Tuning a nanobody against the toxin RelE

The target is RelE, the toxin of a toxin-antitoxin addiction module from Gammaproteobacteria. The site is a largely helical surface running from about K89 to M104, with Y9, V75, Y76, E117 and L118 alongside. It mixes hydrophobic side chains with charged ones.

Target sequence: MLRIFETKYFYKWAEAHNIEDNSLVKAIDELCYGNTDGDLGGFLHKKRVARQGQGKSKGYRTIIALKIDEKAFFVYGFAKNDLGNIDTKTLKAFKQLAKDFMSMNNTQIELALSNKELFEVDNHGKK

Starting nanobody: QVQLVESGGGLVQPGRSLRLSCAASGYSISLGVLAWYRQAPGKQRELVASITFLGSTDYADSVKGRFTISRDNGKNTVYLQMNSLKPEDTAVYYCNVGLPGYWGQGTQVTVSS

Modelled complex:
């Protein structure tokens, strides 16, 4: 079963923008079937998440670190009109984070959850 | 309201060392990418060093072997140890949390004989 996490930064951003957990789970499901808005390399994908009451074409863009059949991390979110494309230095930073997230063992993950540095999205058996 | 406060800059002679600190508030560095950038007069800001939360580091070629980035999650602080300083290291050094664009005010480092 794939586990889905949000960083503390993304969690607060998603809360401020009223992004529902259902939209996050749907985005991960679509990524697992190869439906990405951009493969950035190094486990990273750009993926749109629908705004409350709006279609995906007007939704938020997110950066997701994904290892198929294992775990996914929502790392960063932005509205289409807030930022253009991610510059090279920022992308390098995201790739380094993705490597670290994929290297976390269960003890490190549970500690991060306990300390509210990560938040788990309920992926109730869905694939 | 993220706040990054750099300290530790100053005027030093070539070959000497300085240690820069960047204390963060309003942002936990525990799962973040932290970086030091520098900007010399009339030049573009350049990456000096970065560190991830599991300790992966990256350095500009011009500082490898002389500079060391480190972090203390308990103090919510990132450091830059600068050894064997050269005149070309003269710049304002900025702390950055990598996502997105929180910057400190900068601290001046001047290396002059």
């Amino acid at each position: 079963m794939l586990r889905i996490f949000e960083t503390k930064y993304f969690y607060k951003w998603a809360e401020a923008h009223n992004i529902e957990d259902n939209s996050l789970v749907k985005a991960i499901d679509e990524l697992c079937y190869g439906n990405t808005d951009g493969d950035l390399g190094g486990f990273l994908h750009k993926k749109r998440v629908a705004r409350q009451g709006q279609g995906k074409s007007k939704g938020y863009r997110t950066i997701i670190a994904l290892k198929i059949d294992e775990k996914a991390f929502f790392v960063y979110g932005f509205a289409k009109n807030d930022l253009g494309n991610i510059d090279t230095k920022t992308l390098k930073a995201f790739k380094q984070l993705a490597k670290d997230f994929m290297s976390m063992n269960n003890t490190q993950i549970e500690l991060a959850l306990s300390n509210k540095e990560l938040f788990e999205v309920d992926n109730h058996g869905k694939k | 309201q993220v706040q990054l406060v750099e300290s530790g800059g100053g005027l030093v002679q070539p070959g000497r060392s300085l240690r820069l600190s960047c204390a963060a508030s309003g942002y936990s560095i525990s799962l973040g990418v932290l970086a030091w950038y520098r900007q010399a007069p009339g030049k573009q800001r350049e990456l000096v060093a970065s560190i991830t939360f599991l300790g992966s580091t990256d350095y500009a070629d011009s500082v490898k072997g002389r500079f060391t980035i480190s972090r203390d999650n308990g103090k919510n602080t990132v450091y830059l140890q600068m050894n064997s300083l050269k005149p070309e290291d003269t710049a304002v050094y900025y702390c950055n949390v990598g996502l997105p664009g929180y910057w400190g005010q900068g601290t001046q480092v001047t290396v002059s004989s």

The nanobody's 113 residues are numbered sequentially, without an antibody numbering scheme. Each mutant is compared with the reference, meaning the best design so far. All structures and binding effects here are computed, and only experiments could confirm them.

F53R, in CDR2, is predicted to destabilize the complex severely. The nanobody's F53 rests against L97, D100, F101 and M104 of the target, and its backbone hydrogen-bonds to D100. The arginine mutant has no reliable pose, plausibly because a charge is costly in such hydrophobic surroundings.

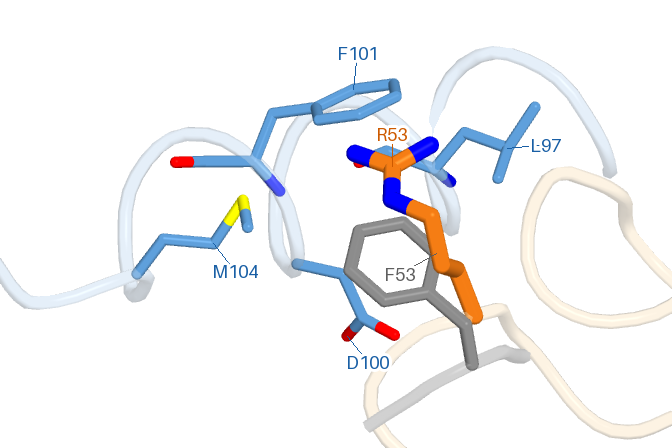
F53R overlaid on the reference pose, with the old side chain gray, the new one orange, and target residues L97, D100, F101 and M104 blue. These views use one predicted model apiece and draw its polar contacts as dashes; the discussion ignores those that don't recur across predictions.

S28D, in CDR1, is inferior by the score. The serine donates a hydrogen bond to the target's E117. Aspartate cannot normally do that and would bring like charges together, which may be why the mutant cannot be placed with confidence.

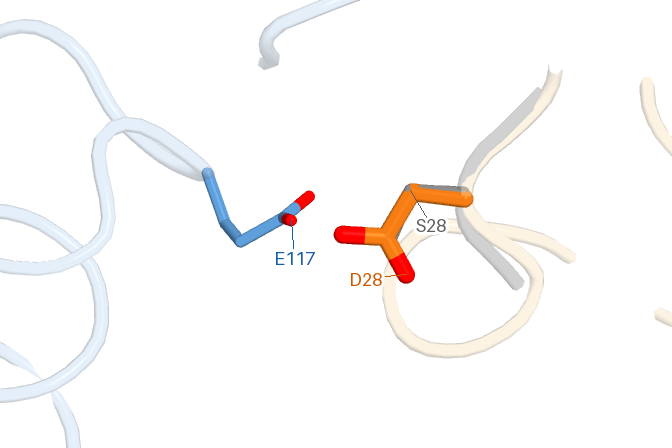
S28D overlaid on the reference pose, with target E117.

L54P, in CDR2, is predicted to be strongly deleterious. The leucine touches the target's D100 and S103 and makes a backbone hydrogen bond to D100. Proline lacks an amide hydrogen and restricts the loop's shape, and either could account for the uncertain pose that results.

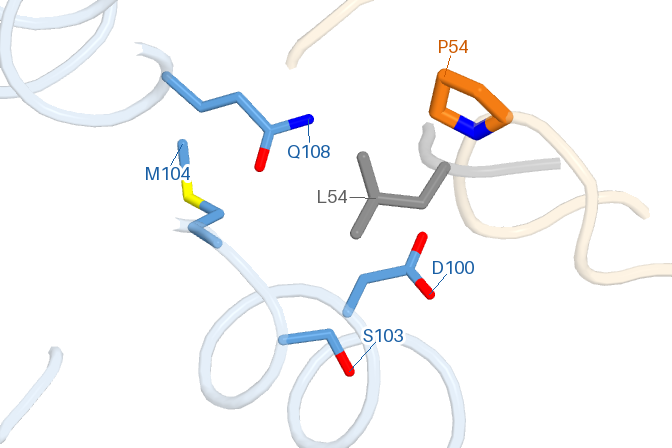
L54P overlaid on the reference pose, with target D100, S103, M104 and Q108.

L54R is predicted to be roughly neutral. Arginine keeps the leucine's contacts and adds hydrogen bonds to the target's Q108 and to the backbone of D100 and S103. Among other shifts, the nanobody's S56 bonds to Q96, while F53 loses its backbone bond to D100. Taken with the proline result, this suggests that the backbone matters more here than the side chain. The starting design remains the reference.

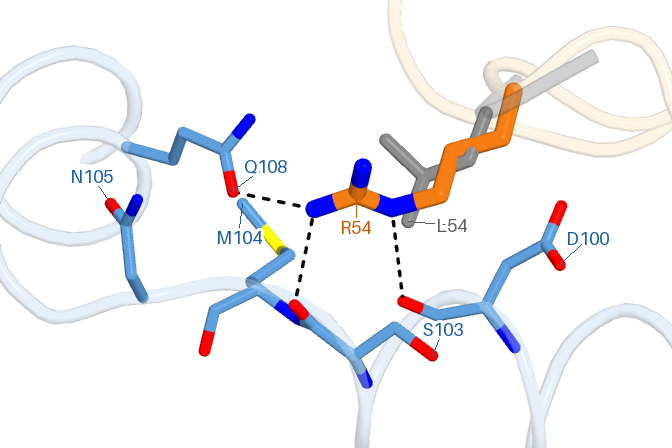
L54R with target D100, S103, M104, N105 and Q108.

F53L is predicted to destabilize the complex, and its pose is uncertain. Leucine is hydrophobic, but it is smaller than phenylalanine and has no flat ring. It probably covers the target's L97, F101 and M104 less completely.

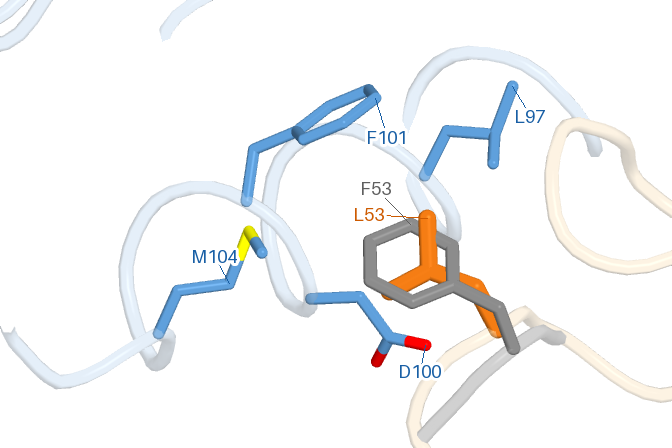
F53L overlaid on the reference pose, with target L97, D100, F101 and M104.

By the score, S30D in CDR1 is inferior. The serine lies against the target's E117, and no dependable pose emerges with aspartate in its place. As at position 28, repulsion between carboxylates is a likely cause.

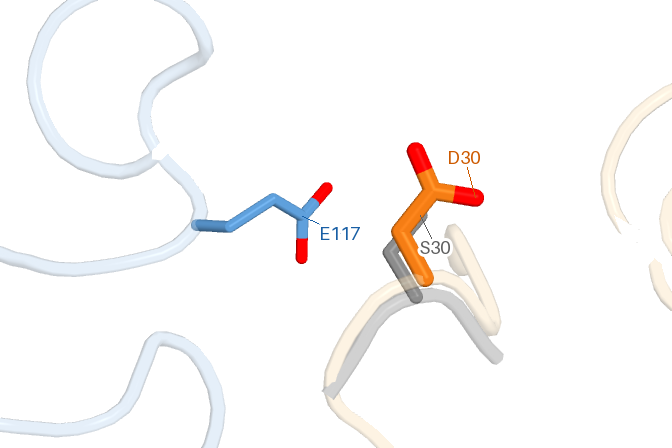
S30D with target E117.

G55F, in CDR2, is predicted to be deleterious. The glycine only grazes the target's D100, and the mutant lacks a trustworthy pose, so contacts explain little. The loop may need a backbone shape that glycine adopts more easily than other residues.

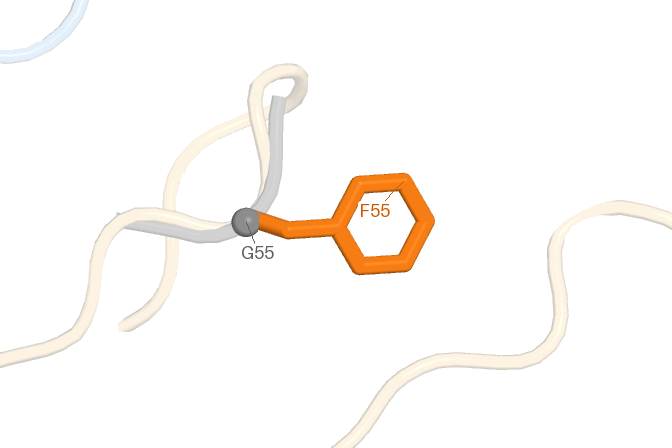
G55F overlaid on the reference pose, with no target residue near enough to draw.

L99D, in CDR3, is predicted to destabilize the complex greatly. The leucine nestles among the target's V75, Y76, F94 and L97. Aspartate would have to shed water to enter this hydrophobic patch without an obvious charged partner, and the model finds no convincing arrangement.

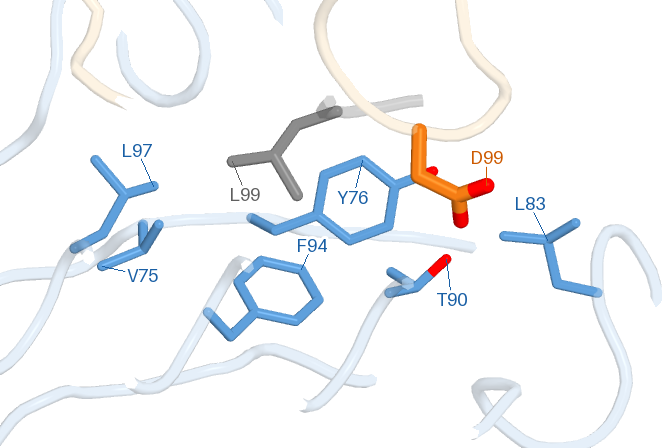
L99D overlaid on the reference pose, with target V75, Y76, L83, T90, F94 and L97.

F53W is far inferior by the score. Tryptophan preserves aromatic character, yet the pose becomes unreliable, perhaps because its double ring is too large for the space by the target's L97, F101 and M104. With arginine and leucine also scoring lower, this spot seems to select for phenylalanine's shape as well as its hydrophobicity.

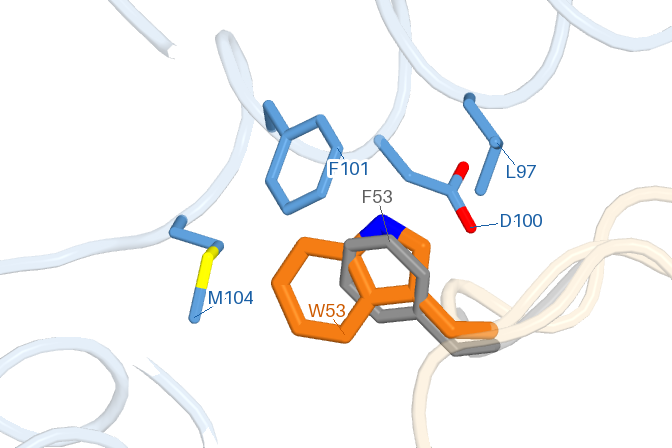
F53W overlaid on the reference pose, with target L97, D100, F101 and M104.

S56R, in CDR2, is predicted to stabilize the complex. Serine hardly reaches the target's Q96, whereas arginine stretches along Q96, K99 and D100, forming a salt bridge with D100 and a hydrogen bond to S103. The framework residue L47 also meets the target's K89, though L99 loses contact with L97. A long, positive side chain seems to make use of polar surface that serine leaves free. This mutant becomes the reference.

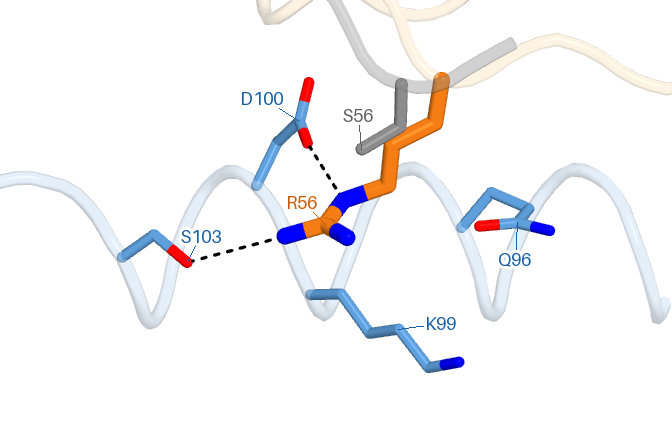
S56R with target Q96, K99, D100 and S103.

G32D, in CDR1, is predicted to be strongly beneficial. The glycine just brushes the target's L97, and the aspartate has no consistent target contact, so direct interactions do not explain the result. Nearby, the nanobody's Y27 settles against the target's K8, the S28 backbone bonds to K8, and S30 gains a hydrogen bond to E117. The change may act by favoring a better-fitting loop shape. The reference is now S56R+G32D.

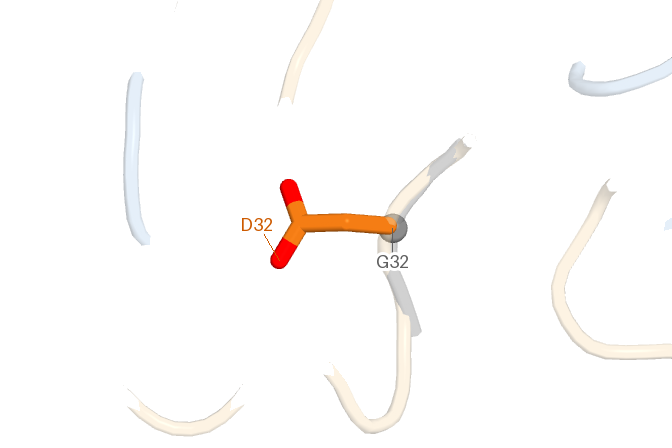
G32D, with no target residue close enough to show.

G98Y, in CDR3, is inferior by the score. The glycine scarcely meets the target's Y76, while tyrosine leans on T90 and A93. A few contacts appear elsewhere, but both CDR1 contacts with K8 disappear, as does that of the nanobody's R56 with Q96. The bulky ring may fit only by shifting the rest of the interface.

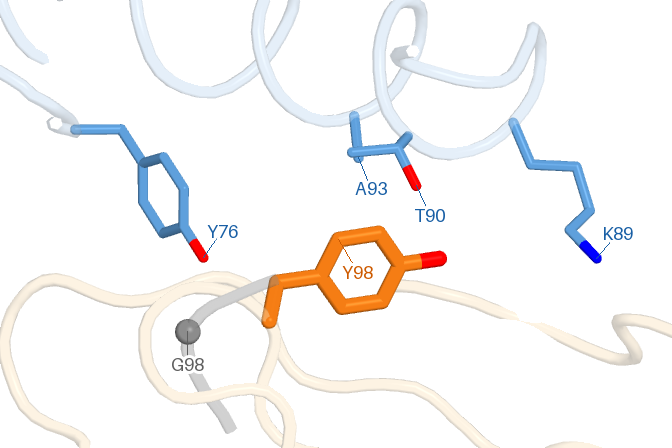
G98Y with target Y76, K89, T90 and A93.

L54P, tried on the S56R+G32D reference, is again predicted to be highly deleterious. The leucine still touches D100 of the target and bonds to it through the backbone, and proline again leaves the pose in doubt. The changes made elsewhere do not appear to relax this backbone requirement.

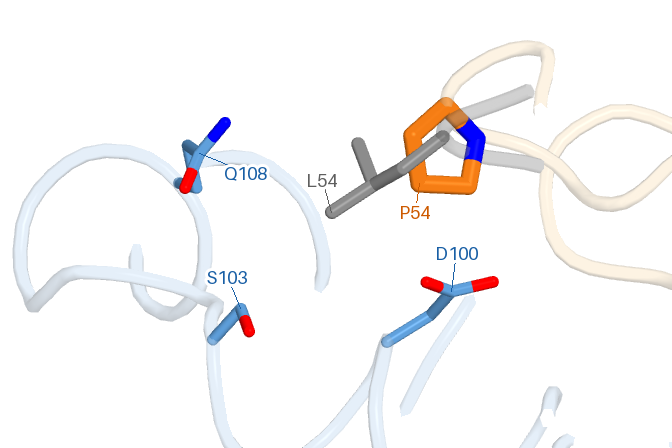
L54P with target D100, S103 and Q108.

G98L is superior by the score. Where glycine offers almost nothing, leucine rests on the target's A93 and F94. The nanobody also gains contacts from L31 to F101, T52 to D100 and L99 to T7. The K8 contacts vanish just as with tyrosine, so their loss alone cannot explain that mutant's result. Leucine's advantage may be that it reaches the hydrophobic F94, for which tyrosine shows no contact. The reference becomes S56R+G32D+G98L.

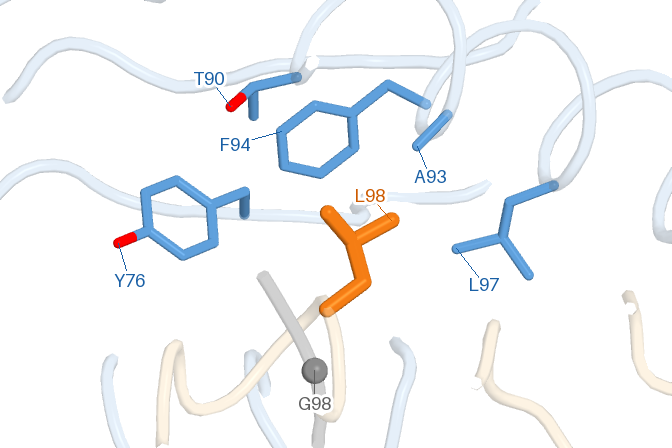
G98L with target Y76, T90, A93, F94 and L97.

P100S, in CDR3, is predicted to destabilize the complex. Proline sits against the ring of the target's Y9, which serine only skims. The nanobody's L31 also loses F101, and T52 loses its packing against D100. Proline probably supplies both a nonpolar surface and a stiffer loop.

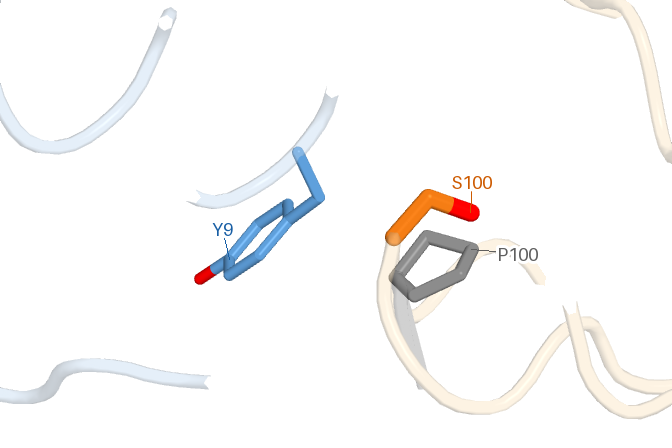
P100S with target Y9.

L98V is predicted to be deleterious. Valine keeps leucine's contact with the target's F94 but loses A93. The K8 contacts return, yet the nanobody's L31 parts from F101, and L99 from T7 and Y9. Being shorter and branched nearer the backbone, valine seems to fill this space less well, so the reference keeps leucine.

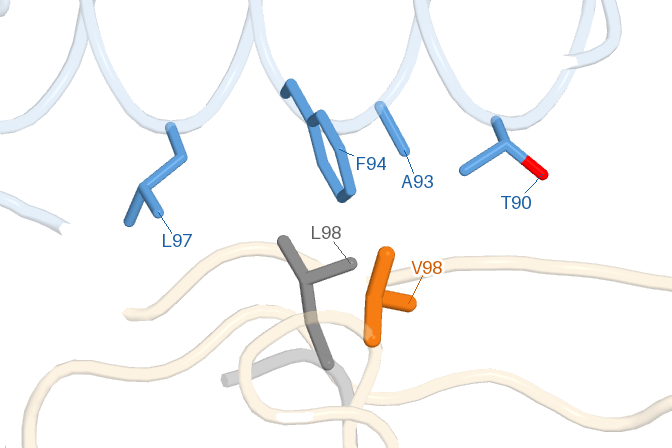
L98V with target T90, A93, F94 and L97.

The best design overall is G32D+S56R+G98L, which is far superior to the start by the score and has a confidently predicted interface. In this model, R56 lies against the target's K99, close to a like charge, and no longer shows its salt bridge to D100, so that bridge is an uncertain explanation for its predicted benefit.

Final nanobody: QVQLVESGGGLVQPGRSLRLSCAASGYSISLDVLAWYRQAPGKQRELVASITFLGRTDYADSVKGRFTISRDNGKNTVYLQMNSLKPEDTAVYYCNVLLPGYWGQGTQVTVSS

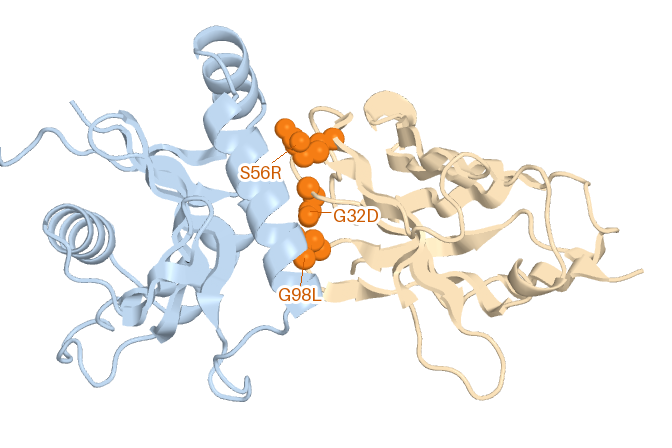
The final complex, with the target pale blue, the nanobody pale orange and the side chains that differ from the start as orange spheres.

For this target, the predictions favor a binder with well-fitted hydrophobic side chains in two places. One is phenylalanine at 53, against the target's L97, F101 and M104. The other is CDR3, with leucine at 98 on A93 and F94, leucine at 99 among V75, F94 and L97, and proline at 100 on Y9.

Around these, the favored design has serines at 28 and 30 bonding to the target's E117, and T52 and the backbone of 53 and 54 bonding to D100. Its D58 pairs with the target's K92, though neither D58 nor T52 is varied here. Position 54 accepts leucine or arginine, while the predictions prefer glycine at 55, arginine at 56 and aspartate at 32, the last apparently for an indirect effect. They argue against acids beside E117, charges in the hydrophobic patches, proline at 54, and side chains either bulkier or smaller than the favored ones at 53 and 98.